# An antibody Fv against a bacterial toxin

The target is a bacterial cytotoxic translational repressor from a toxin-antitoxin stability system. The site addressed by the antibody Fv is a mostly helical surface that mixes hydrophobic and charged side chains.

Target sequence: MKWIIETTKKAGKQLNKLPESARLAYFTLAKEMELYGPYRTNWQHYGKLKNSDDCYHCHIVSGKPTYVVCWEIQDKKLKILEVYYVGTHENVPY

Starting Fv: VH: EVQLLESGGGLVQPGGSLRLSCAASGFTSSLSLMSWVRQAPGKGLEWVSAIYEKFDWSYYADSVKGRFTISRDNSKNTLYLQMNSLRAEDTAVYYCAKDDSGPYYWGQGTLVTVSS VL: DIQMTQSPSSLSASVGDRVTITCRASQSILRLINWYQQKPGKAPKLLIYAIDKLQSGVPSRFSGSGSGTDFTLTISSLQPEDFATYYCQQDGGSPLFTFGQGTKVEIK

In silico complex, binder last:
């Protein structure tokens, strides 16, 4: 069973403001998570966020600026995760 | 149960217009792209346009920018390609394709012939 | 834009041969490569998605592999029904769907 990738309203709006290269990188990350799950060790700076239950992040575009995605595993049994931040490294919510 | 059915192809003169439709059913993906891909007689596959189903993100190949418009009707689960200012080099079989979160599905194609 | 170059452009092989087709991306891509088979007068048929995942109903003699810029479709033992043209496709770059030029497989 594939993972269900949900997005918050805020993250959805952030996705619409991304440059094309970052949108396409996000789409690739999301497809990988649907197929292979939330543990994306092959992505740059992937890691679990401290002070959280099952929140993770990675960089999707390195450079000026660097773009970051944050997601939370909502239910491991039902395979649901939620993307709650997509934006620049400067404005990360951690 | 995934099915894609194109329609709207035909013979049209250069400078004319045509609207292609693609009816889709059986998809359950939360992150889907729908696309138009064409193949000129005896040639390879060429991507034309795509639209991200969940968002209003549309993309075009350079060869069709400004002339073609991709759109969809979520209530009818239908993808459209409005083709304006048609040229002889647009002659091709046009396929509708959909990414269902990994597996990629194709319709049977609809022929567009642009000839005087 | 990412360009996909297939090699070879065509090949001839005998039934039972191992056939290898390669696809090279012009730059390192995010690793979503699909492979299609197309017979004359027919729509393309998906064989492999996400580099190495076999589509339902596709025989196990087809396999995919690769990483970075280099990707491979392998037919372990060629059958008469495998006479076709094969295309690779990158999925999720700019432009969204870039196809290789195709590889025509002819059976002697």
């Amino acid at each position: 069973m594939k993972w269900i990738i949900e997005t918050t309203k805020k993250a959805g709006k952030q996705l619409n403001k991304l440059p094309e290269s970052a949108r396409l990188a996000y789409f690739t990350l999301a497809k990988e998570m649907e197929l292979y799950g939330p543990y994306r060790t092959n992505w740059q700076h992937y890691g679990k966020l401290k002070n959280s239950d099952d929140c993770y992040h990675c960089h999707i575009v390195s450079g000026k600026p660097t773009y970051v995605v944050c997601w939370e595993i909502q239910d491991k049994k039902l395979k649901i995760l939620e993307v709650y931040y997509v934006g620049t490294h400067e404005n990360v919510p951690y | 149960e995934v099915q894609l059915l194109e329609s709207g192809g035909g013979l049209v003169q250069p400078g004319g217009s045509l609207r292609l439709s693609c009816a889709a059913s059986g998809f359950t993906s939360s992150l889907s792209l729908m696309s138009w891909v064409r193949q000129a007689p005896g040639k390879g596959l060429e991507w034309v346009s795509a639209i991200y189903e969940k968002f209003d993100w549309s993309y075009y190949a350079d060869s069709v920018k400004g002339r073609f418009t991709i759109s969809r009707d979520n209530s009818k689960n239908t993808l459209y390609l409005q083709m304006n200012s048609l040229r002889a080099e647009d002659t091709a079989v046009y396929y509708c394709a959909k990414d269902d979160s990994g597996p990629y599905y194709w319709g049977q194609g609809t022929l567009v012939t642009v000839s005087s | 834009d990412i360009q996909m170059t297939q090699s070879p452009s065509s090949l001839s092989a005998s039934v039972g041969d191992r056939v290898t087709i390669t696809c090279r991306a012009s730059q390192s891509i995010l690793r979503l490569i699909n492979w299609y088979q197309q017979k004359p007068g027919k729509a393309p048929k998906l064989l492999i998605y996400a580099i190495d995942k076999l589509q339902s109903g596709v025989p196990s003699r087809f396999s995919g592999s690769g990483s970075g810029t280099d990707f491979t479709l392998t037919i372990s033992s060629l059958q008469p029904e495998d006479f076709a043209t094969y295309y690779c496709q990158q999925d999720g770059g700019s432009p969204l769907f870039t196809f290789g030029q195709g590889t025509k497989v002819e059976i002697k």

All structures and outcomes here are computed, and none has been checked by experiment. Binder residues carry the prefix H: (heavy) or L: (light), target residues have none, and numbering is sequential along each chain. Each round mutates the template, the best design so far.

At the start, CDR-H2 lays aromatic rings against L15, R23 and F27, while H:D99 and L:D91 form salt bridges with K31. The light chain also covers L24, T28, L35 and Y36.

## The two flanks of the site

In round 1, H:W57T + L:G92I is predicted to destabilize the complex greatly. The tryptophan lies against L15 and R23 and hydrogen-bonds to N16, and the glycine backbone bonds to T28. The variant has no reliable pose, so lost ring contacts and crowding near T28 are only possible causes.

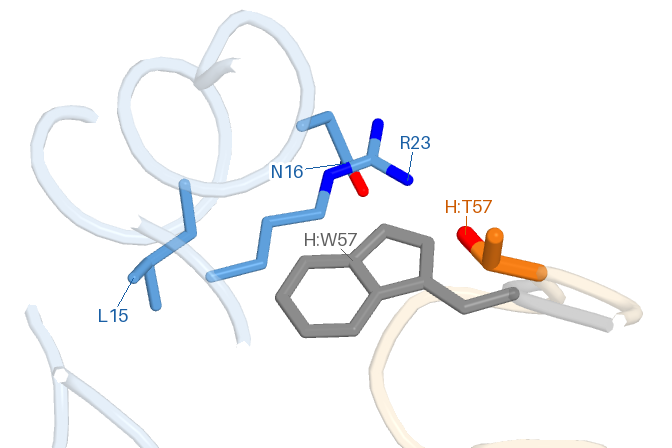
H:W57T laid onto the template's pose near L15, N16 and R23, with the old side chain gray, the new one orange and target residues blue. These views use one predicted model apiece and draw its polar contacts as dashes; the text goes by what most predictions agree on, which may be fewer bonds.

Round 2, L:A50F + L:S94Y, leaves predicted binding about the same. L:F50 trades a backbone hydrogen bond to Y36 for packing against K31, E32 and Y36, and L:Y94 reaches E20. CDR-H1 gains hydrogen bonds to K2 and E34, but H:S101 and L:G92 lose their backbone bonds, perhaps cancelling the gains. The template stays.

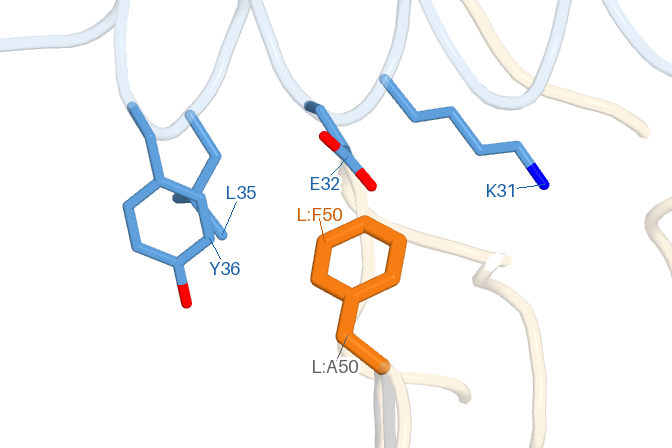
L:A50F near K31, E32, L35 and Y36, with the old binder laid onto the new pose.

## CDR-H2 and the surface around F27

Round 3 brings H:L33I + H:W57F + H:G102H, which is predicted to improve binding and becomes the template. H:F57 gives up the hydrogen bond but contacts L15, N16, R23 and F27. H:I33 lets go of F27, while H:L31 and H:F55 now reach it, and H:H102 rests on L35. The smaller ring may let its neighbours close around F27, though no single mutation can take the credit.

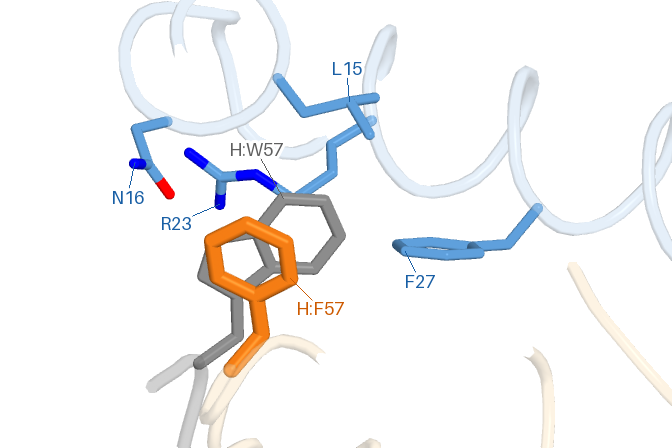
H:W57F beside L15, N16, R23 and F27.

With H:Y52S + H:F57L + L:K53R in round 4, the modelled interaction gets much weaker. Two rings that touch F27 are removed, along with the lysine lying on Y36. No dependable pose emerges, plausibly because serine and leucine cannot cover the same surface.

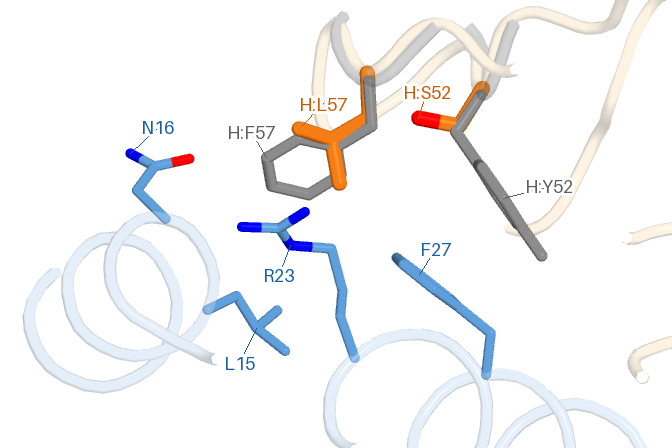
H:F57L + H:Y52S laid onto the template's pose near L15, N16, R23 and F27.

Round 5, H:L31K + H:Y52L + H:F57A, is expected to hurt badly. The same rings go, and a charge replaces the leucine nestled among I5, F27, A30 and E34. The variant's placement is uncertain, but F27 probably loses much of its nonpolar cover.

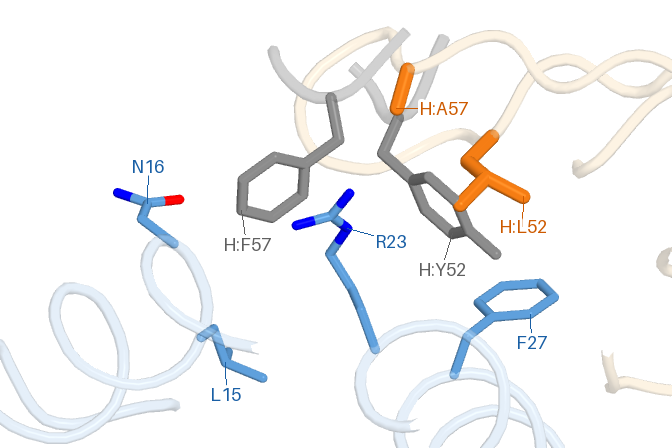
H:F57A + H:Y52L beside L15, N16, R23 and F27.

H:Y52L + H:F57D + H:D99E, in round 6, is predicted to impair binding severely, and again the pose is unresolved. Aspartate would be costly to bury against L15 and F27, and the longer glutamate may fit the K31 salt bridge poorly.

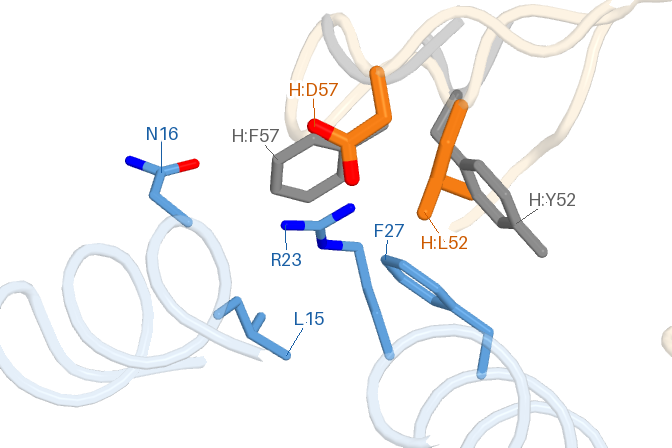
H:F57D + H:Y52L laid onto the template's pose near L15, N16, R23 and F27.

The round 7 variant, H:Y52T + H:F55M + L:A50S, is expected to be a much weaker binder. In the template, both rings meet F27, H:F55 also meets L15, and L:A50 touches Y36. With no trustworthy pose, the result only suggests that H:F57 cannot hold this patch alone.

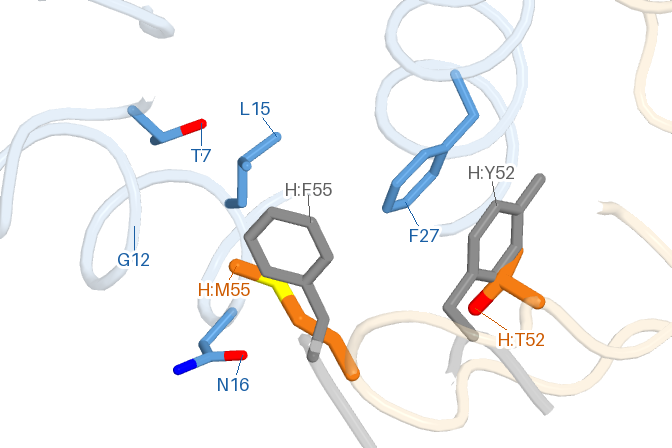
H:F55M + H:Y52T beside T7, G12, L15, N16 and F27.

## CDR-H3 and the neighbouring loops

In round 8, H:P103V + L:L30S + L:Q55N is predicted to stabilize the complex and is carried forward. None of the old residues holds a lasting contact in the template. H:V103 only grazes K2, L:S30 grazes T28 and E32, and L:N55 stays clear. The benefit may be indirect: H:H102 gains a hydrogen bond to the K31 backbone, perhaps because removing proline relaxes the loop, although some packing against K2 and K31 is lost.

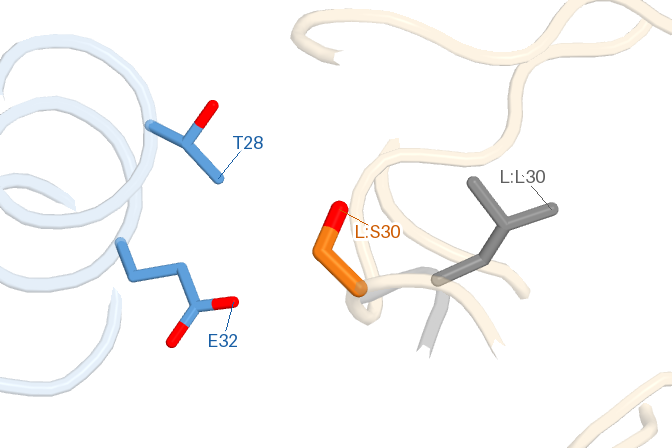
L:L30S near T28 and E32, with the old binder laid onto the new pose.

Round 9 tries H:S101G + L:L96I, and the modelled interaction gets far weaker. The serine's hydrogen bonds to K2 and E34 give way to a glycine backbone bond to K31, and H:H102 loses its hold on K31. Isoleucine also fails to keep the leucine's contact with L24. Either small change could be responsible.

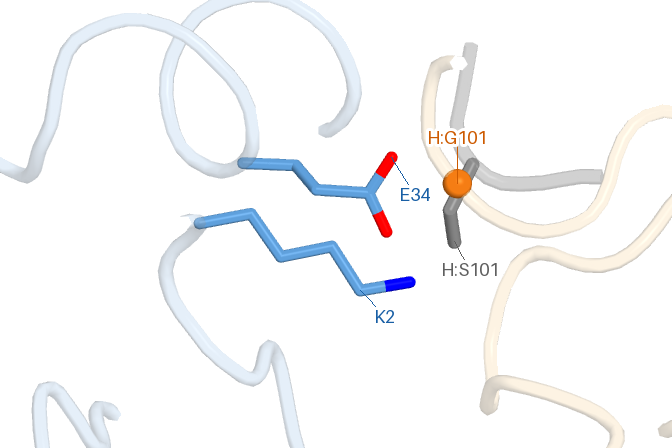
H:S101G beside K2 and E34.

H:Y52K + L:Y49F, in round 10, is expected to hurt. H:K52 still touches F27 and the framework residue L:F49 still touches L35, so the contacts do not explain the result. A flexible, charged chain may be a poorer partner for F27 than a ring.

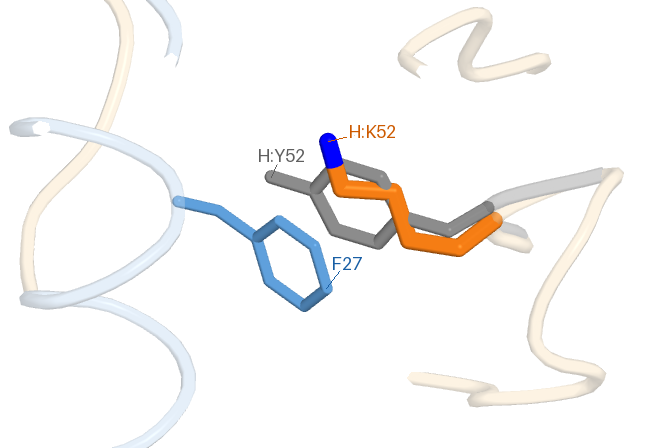
H:Y52K beside F27.

Round 11, H:Y104F + L:S94P, is expected to help and gives the new template. Proline settles against L24, where serine had no regular contact. Neither ring at H:104 engages the target, but nearby H:H102 gains a hydrogen bond to E34. Both the nonpolar contact and the new bond could contribute.

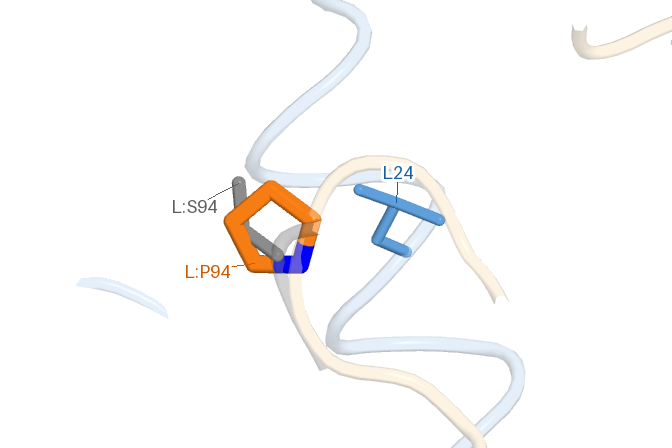
L:S94P beside L24.

## The light chain along L24 and T28

In round 12, H:K54Y + L:I51A + L:G92Y is predicted to destabilize the complex sharply. The first two positions make no persistent contact before or after. L:Y92 presses on T28 and bonds to it through the backbone, where glycine only brushed the target. However, L:L32, L:K53 and L:P94 lose T28, Y36 and L24 respectively, as if the added bulk displaced the light chain.

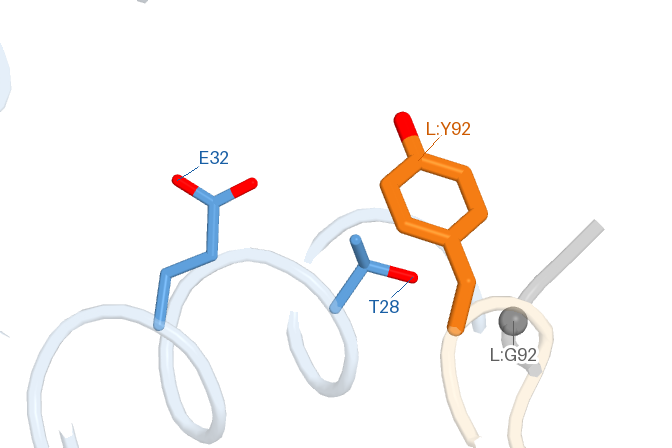
L:G92Y beside T28 and E32.

Round 13, L:G92Y + L:G93L, is predicted to impair binding greatly. The tyrosine makes the same contacts, and L:L93 skims T28. Meanwhile L:L32 parts from T28 and K31, and H:H102 loses its bond to the K31 backbone. Again, a local gain seems to cost established contacts.

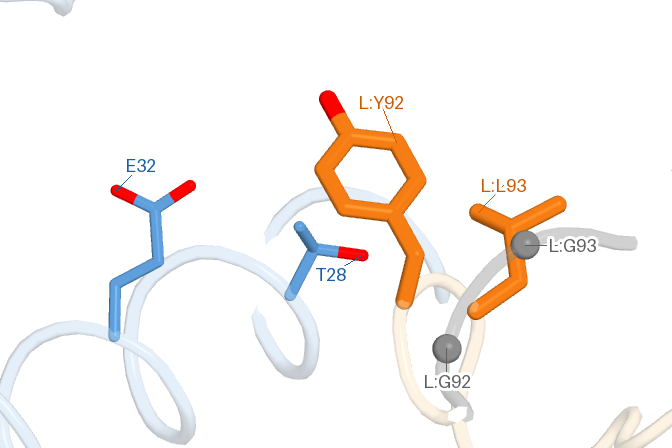
L:G92Y + L:G93L near T28 and E32, with the old binder laid onto the new pose.

With H:S29I + L:R31S + L:L96F, the round 14 variant is expected to be a far weaker binder. The old serine and arginine touch the target only lightly, whereas L:L96 sits against L24. That makes the leucine a tentative suspect, but there is no credible pose to inspect.

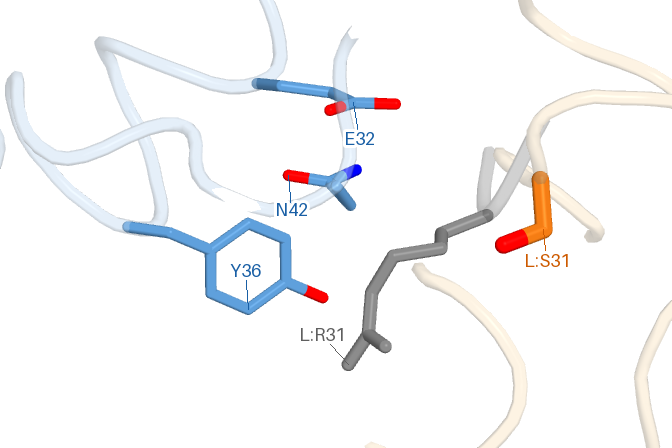
L:R31S laid onto the template's pose near E32, Y36 and N42.

## The heavy chain at L15

Round 15, H:F55I + L:G92V, is expected to hurt considerably. H:I55 keeps F27 but loses L15, and H:F57 slips off L15 and N16. L:V92 picks up K31. The shorter side chain at H:55 may uncover L15, although bulk at L:92 could also be to blame.

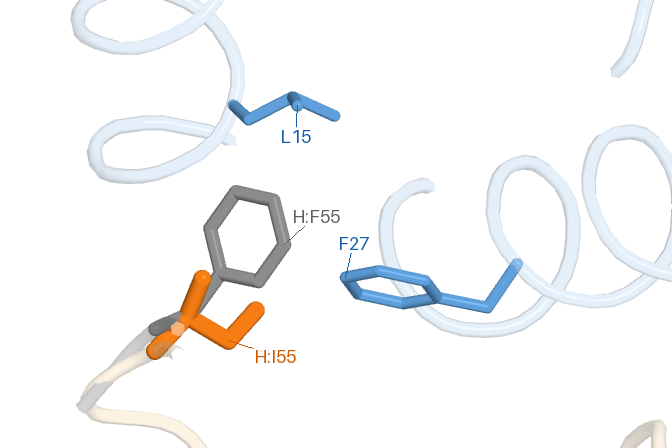
H:F55I beside L15 and F27.

With H:I33D + H:F57A in round 16, the modelled interaction gets much weaker. H:I33 lies at the edge of K31, while H:F57 spans L15, N16, R23 and F27. No firm pose results; any attraction between aspartate and K31 apparently fails to offset the changes.

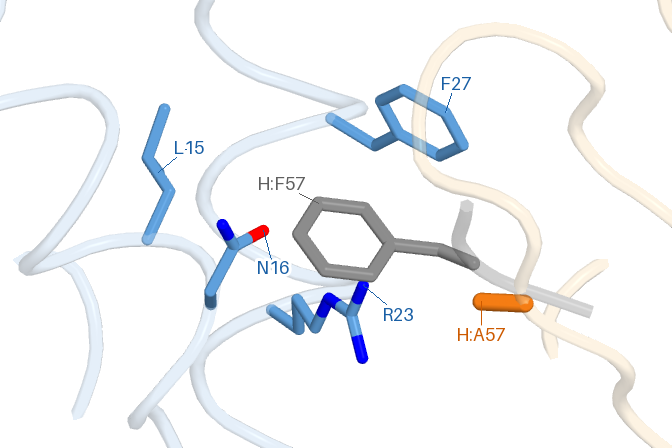
H:F57A beside L15, N16, R23 and F27.

## The whole interface

The best design is the round 11 template, expected to be a far stronger binder than the start, with a confidently modelled interface. It carries H:L33I + H:W57F + H:G102H + H:P103V + H:Y104F + L:L30S + L:Q55N + L:S94P.

Final Fv: VH: EVQLLESGGGLVQPGGSLRLSCAASGFTSSLSIMSWVRQAPGKGLEWVSAIYEKFDFSYYADSVKGRFTISRDNSKNTLYLQMNSLRAEDTAVYYCAKDDSHVFYWGQGTLVTVSS VL: DIQMTQSPSSLSASVGDRVTITCRASQSISRLINWYQQKPGKAPKLLIYAIDKLNSGVPSRFSGSGSGTDFTLTISSLQPEDFATYYCQQDGGPPLFTFGQGTKVEIK

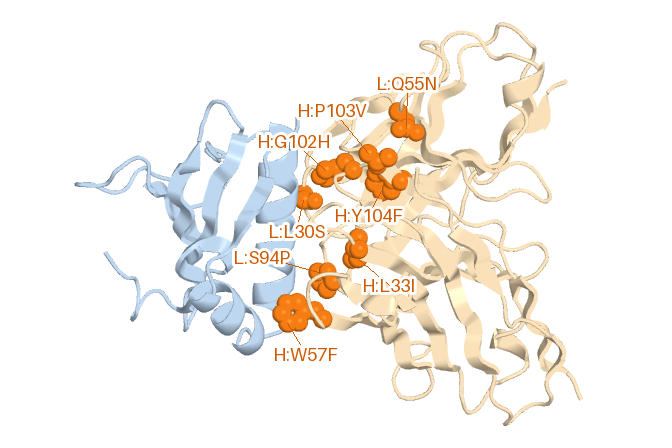
The final complex, with the target pale blue, the binder pale orange and side chains that differ from the start as orange spheres.

The predictions favor aromatic cover over L15 and F27, supplied together by H:Y52, H:F55 and H:F57, with nonpolar H:L31 alongside. The preferred design keeps the acids H:D99 and L:D91 at K31, and the hydrogen-bonding side chains H:S101 and H:H102 at E34. On the light chain, aliphatic L:P94 and L:L96 meet L24, L:L32 covers T28 and K31, and L:K53 lies on Y36.

The predictions disfavor non-aromatic replacements for the three CDR-H2 rings, bulky residues in place of L:G92, and the changes tried at H:S101 and L:L96. Because every round combines mutations, these preferences are best supported where the pattern recurs, at H:52, H:57 and L:92.